Nanobody design against a Streptomyces tetratricopeptide repeat protein

The target was a tetratricopeptide repeat protein from Streptomyces, possibly a single domain of it: MDSTDVERRMAEAATTEEHGRYREAALLYAQLGKDVQARYGRFDPRALDAFEGVARSIRKSATT

The starting nanobody, numbered sequentially along its chain, was: QVQLVESGGGSVQAGGSLRLSCVASGDIAYVRNYGWFRQAPGKEREGVAALLRASRIAYYADSVKGRFTVSLDNAKNTVYLQMNSLKPEDTALYYCAARGAGSGIVSSSGAKDYWGQGTQVTVSA

All structures and binding outcomes described here were predicted by computer, not measured.

The first trial combined Arg32Lys and Asn33Asp in the binder's CDR1 and was predicted to be harmless, with little change either way. Neither version could be placed reliably on the target, and the starting design remained the reference.

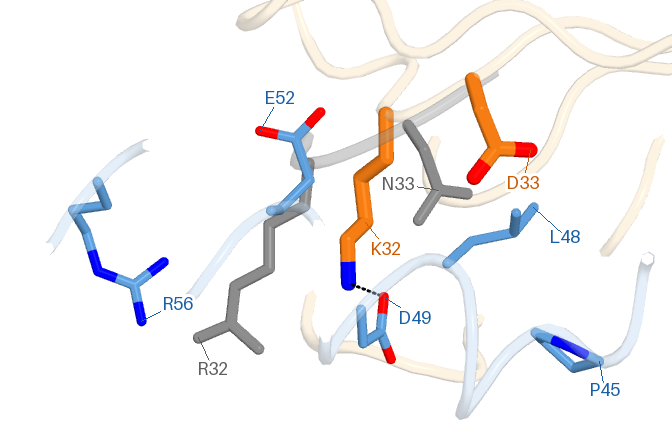
Arg32Lys and Asn33Asp with target Pro45, Leu48, Asp49, Glu52 and Arg56, showing old side chains in gray, new ones in orange and target residues in blue. Each close-up shows one of several predicted models, with close polar atoms joined by dashes; a bond that most other predictions lack is treated as absent in the text.

Asn33Leu was predicted to be harmful. It replaced a polar CDR1 amide with a hydrophobic side chain, but the binding position stayed uncertain, so no contact explained the decline.

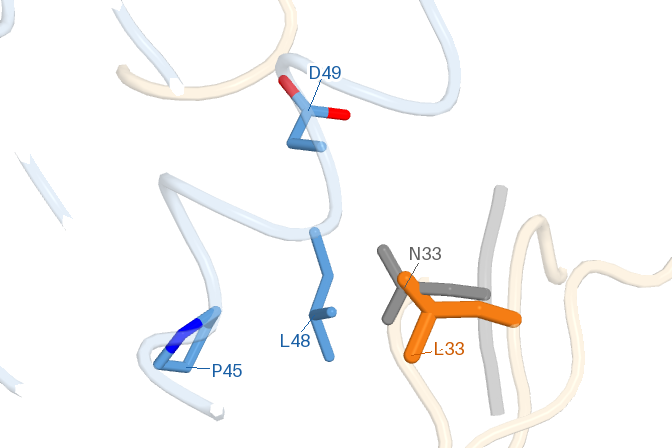
Asn33Leu with target Pro45, Leu48 and Asp49.

For Arg32Gln, the prediction was harmful. Glutamine kept the position polar while removing its positive charge, and the binder still had no dependable orientation.

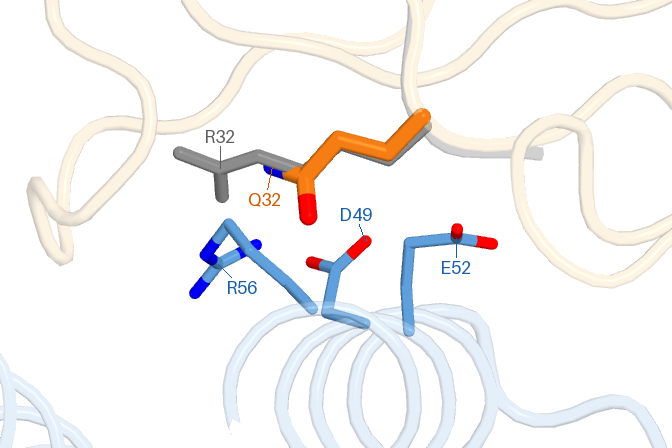
Arg32Gln with target Asp49, Glu52 and Arg56.

Arg32Tyr and Arg99Ala, in CDR1 and CDR3, were together predicted to be harmful. Both removed positive charge, but their effects could not be separated or tied to an interface.

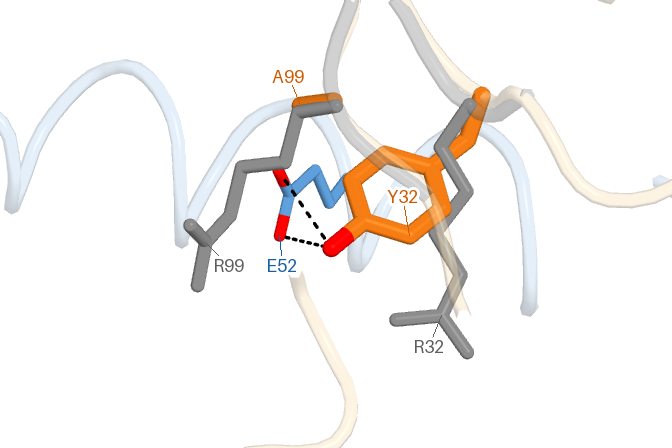
Arg32Tyr and Arg99Ala with target Glu52, the old binder overlaid on the new pose.

Pairing Asn33Asp with Ala50Gly in CDR2 gave a harmful prediction. The pair added an acid and removed a methyl group without settling how the binder sat.

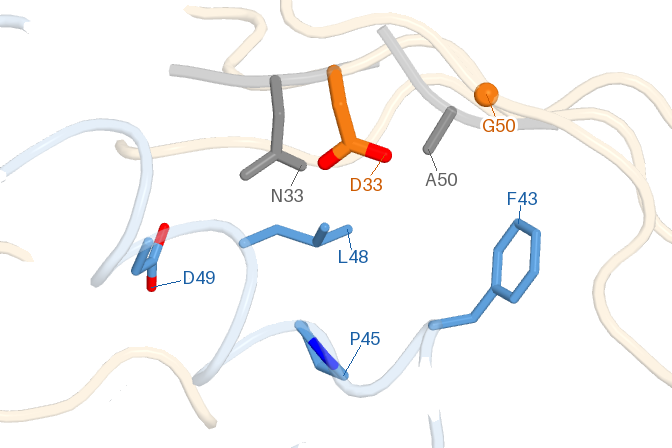
Asn33Asp and Ala50Gly with target Phe43, Pro45, Leu48 and Asp49.

Leu52Phe, in CDR2, was predicted to be harmful. The larger, aromatic side chain brought no trustworthy contacts from which to infer a cause.

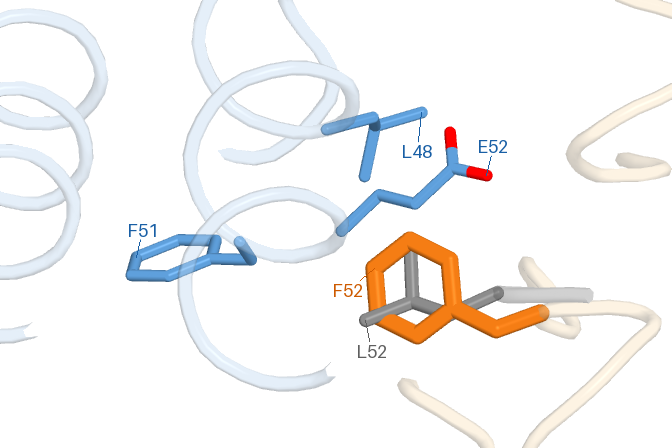
Leu52Phe with target Leu48, Phe51 and Glu52.

The trial of Ala50Phe with Arg53Tyr came out as harmful in the prediction. Adding these rings to CDR2 left the binding geometry unresolved.

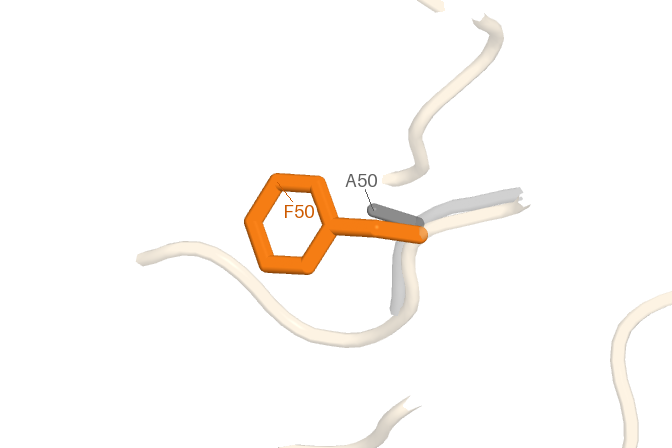
Ala50Phe, with the old binder overlaid on the new pose and no target residue near enough to draw.

Leu52Arg was predicted to be harmful. Like phenylalanine, a long charged side chain fared worse than leucine here, for reasons the uncertain model could not show. The starting design was still the reference.

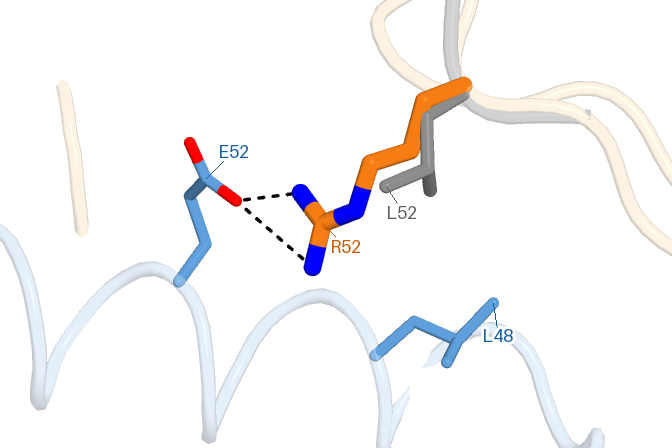
Leu52Arg with target Leu48 and Glu52.

Lys112Tyr, in CDR3, was predicted to be helpful. The binder now had a credible pose, with Tyr112 resting against Pro45 in a target helix. Aromatic rings pack well against proline, which probably gave a better anchor than the flexible, charged lysine. This design became the reference.

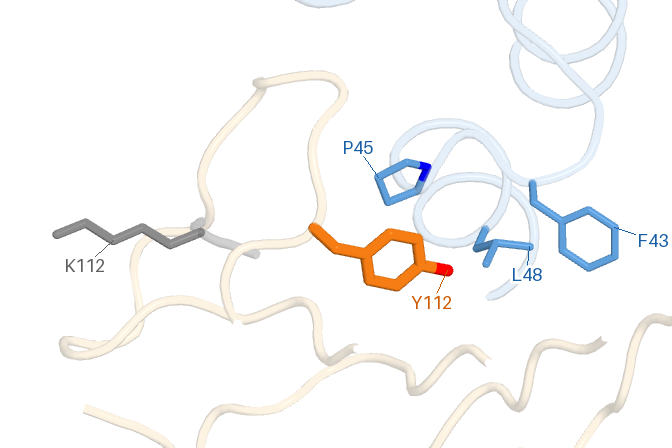
Lys112Tyr with target Phe43, Pro45 and Leu48, the old binder overlaid on the new pose.

Gly110Ala, also in CDR3, drew a harmful prediction. Both residues only grazed target Asp44, Pro45 and Arg46, so the contacts offered no explanation. The loop may have needed glycine's small size or backbone freedom.

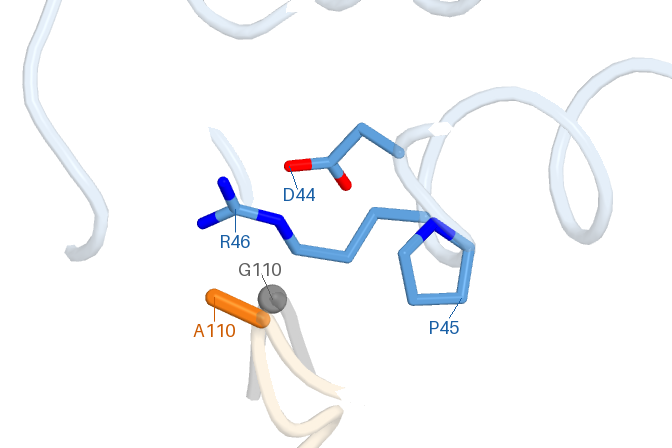
Gly110Ala with target Asp44, Pro45 and Arg46.

Together, Arg32Phe and Arg99Ile were predicted to be very harmful. In the reference, both arginines formed salt bridges with target Asp49, and Arg99 also lay against Pro45 and Asp49. The mutant lost its reliable pose, perhaps because neither replacement offered any polar group to the acid.

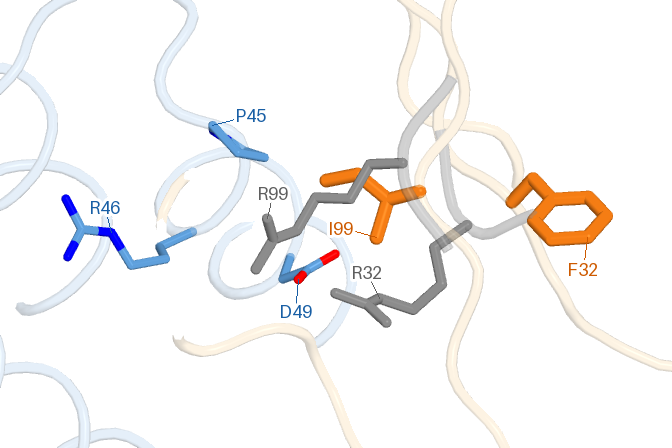
Arg32Phe and Arg99Ile with target Pro45, Arg46 and Asp49.

Ser55Pro, in CDR2, was predicted to be harmful. Serine had hydrogen bonded to target Glu52 through both backbone and side chain, whereas proline, lacking an amide hydrogen and a hydroxyl, simply leaned on target Ala55. Binder Arg32 gained packing on Asp49 and a salt bridge to Glu52, while Asn33 lost its hydrogen bond to Asp49. The gains apparently did not cover the lost bonds.

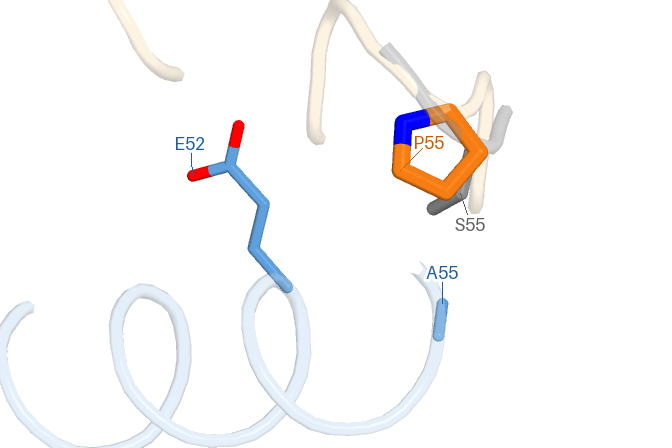
Ser55Pro with target Glu52 and Ala55.

The prediction for Arg32Leu with Gly110Leu was strongly harmful. Arg32 had paired with target Asp49 and Gly110 had skimmed Asp44, Pro45 and Arg46, but the mutant could no longer be placed with confidence. Losing a polar partner for the acid, crowding the glycine site, or both could have been responsible.

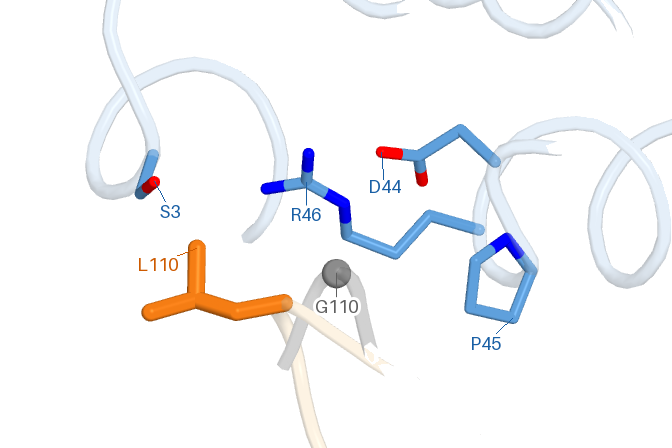
Gly110Leu with target Ser3, Asp44, Pro45 and Arg46.

Arg32Ser with Ser108Thr was predicted to be helpful. Ser32 replaced the salt bridge to target Asp49 with a hydrogen bond, and in CDR3, Thr108 kept serine's packing on target Glu7 while adding a hydrogen bond to it. Binder Asn33 lost its bond to Asp49. A small hydroxyl appeared to be an adequate partner for that acid, although neither mutation could be credited alone. Both were carried into the new reference.

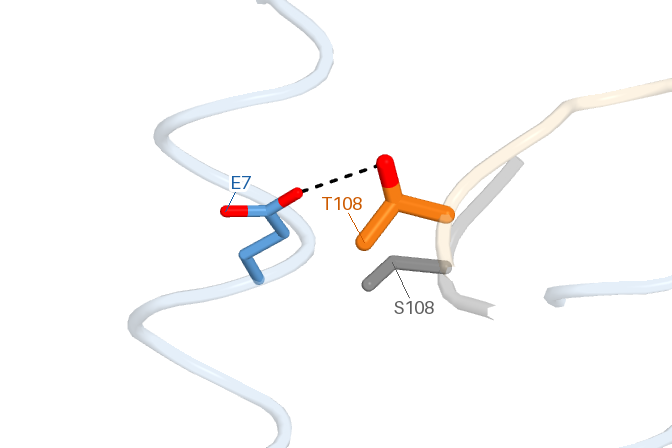
Ser108Thr with target Glu7.

Arg99Tyr was predicted to be very helpful. Arginine had touched target Pro45 and formed a salt bridge with Asp49, whereas tyrosine packed against both. Binder Asn33 gained a hydrogen bond to the Pro45 backbone, and Arg53 a backbone hydrogen bond to target Glu52. Binder Lys65 no longer sat near the like charge of target Arg42, and Thr108 stopped packing on Glu7. The broad ring seemed to seat the binder better, outweighing the lost salt bridge. This became the reference.

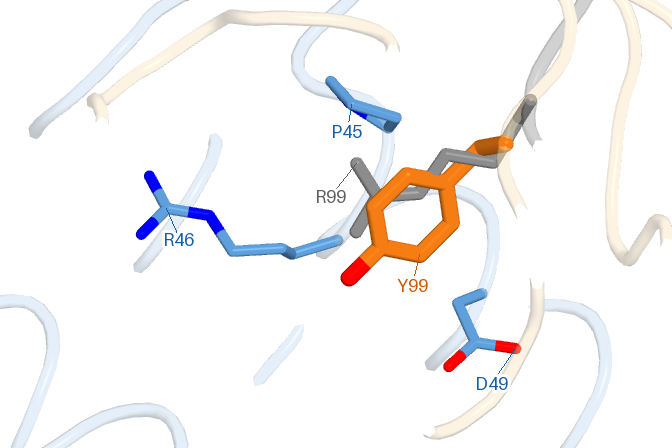
Arg99Tyr with target Pro45, Arg46 and Asp49.

Combining Ser32Gln with Tyr112Phe led to a severely harmful prediction. Gln32 still hydrogen bonded to target Asp49 but lost serine's close packing against it, and Phe112 stayed on Pro45. Binder Ala50 and Ala54 gained packing on target Leu48 and Glu52, respectively. These modest changes did little to explain so large a drop, which could have come from the longer glutamine, the missing tyrosine hydroxyl or both.

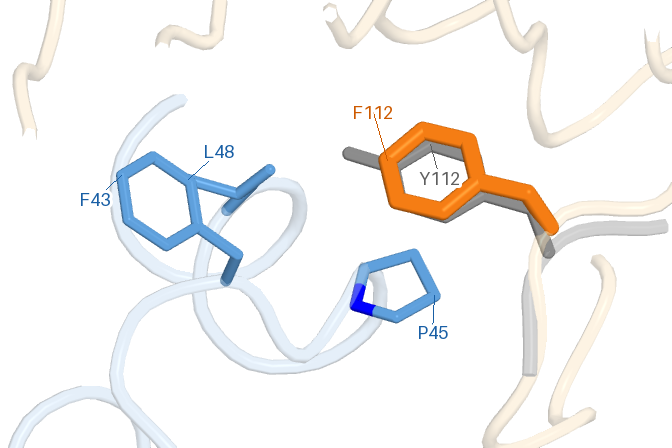
Tyr112Phe with target Phe43, Pro45 and Leu48.

Gly100Lys and Val106Gly, both in CDR3, were predicted to be harmless, performing about as well as the reference. Neither position held a lasting target contact before or after, which probably explained the tolerance, although binder Lys65 again approached target Arg42. The pair was not kept.

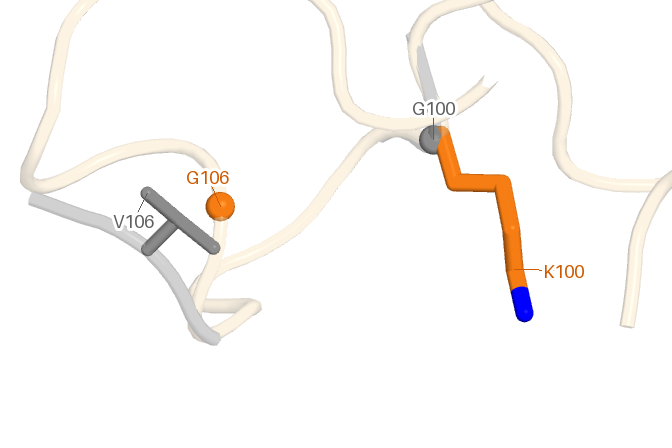
Gly100Lys and Val106Gly, with no target residue near enough to draw.

Tyr99His was predicted to be very harmful. Histidine stayed against target Pro45 but exchanged packing on Asp49 for a hydrogen bond. Binder Asn33 also bonded to Asp49 and Ala50 packed on Leu48, but Arg53 lost its backbone bond to Glu52 and Lys65 came near the positive Arg42. The smaller ring probably could not hold the arrangement that tyrosine supported.

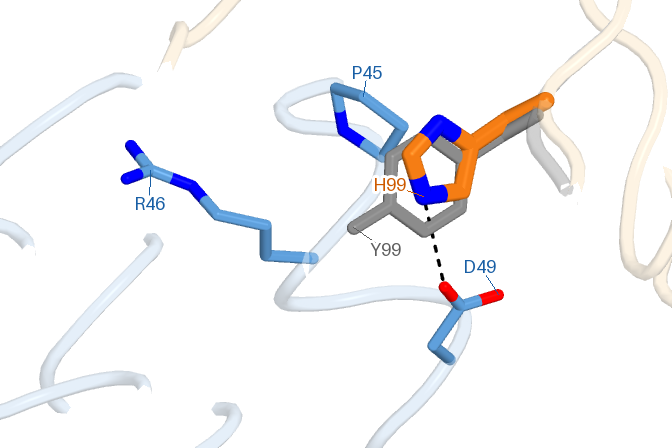
Tyr99His with target Pro45, Arg46 and Asp49.

The best design overall carried Arg32Ser, Arg99Tyr, Ser108Thr and Lys112Tyr. It was predicted to be far better than the start, with a confidently modelled interface: QVQLVESGGGSVQAGGSLRLSCVASGDIAYVSNYGWFRQAPGKEREGVAALLRASRIAYYADSVKGRFTVSLDNAKNTVYLQMNSLKPEDTALYYCAAYGAGSGIVSTSGAYDYWGQGTQVTVSA

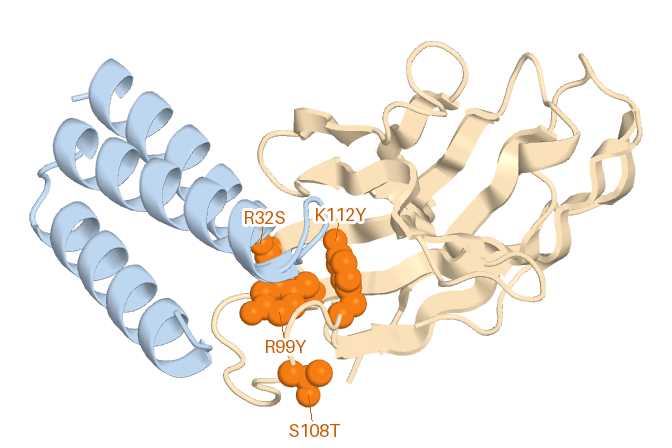
The final complex, with the target in pale blue, the binder in pale orange and side chains that differ from the start as orange spheres.

The predictions favored a binder that covered the target's helical stretch from Pro45 to Glu52 and the loop just before it. Tyrosines at binder positions 99 and 112 had the clearest support, both packing on Pro45 and Tyr99 also on Asp49. Small polar CDR1 residues accompanied them, with Ser32 hydrogen bonding to Asp49 and Asn33 to the Pro45 backbone. In CDR2, Leu52 and Tyr59 covered target Leu48 and Phe51, while the backbone of positions 53 to 55 and the Ser55 hydroxyl engaged target Glu52. Though not tested individually, binder Phe37, Ala50 and Ala61 packed on target Phe43, and Tyr60 and Asp62 held target Arg42 through a backbone hydrogen bond and a salt bridge.

The predictions argued against histidine at binder position 99, proline at 55, replacing Gly110 and, on less certain structures, replacing Leu52 with phenylalanine or arginine. Hydrophobic residues at 32 also fared badly, though only ever tested alongside other mutations. Around target Asp49, close fit with a polar partner appeared to matter more than a salt bridge.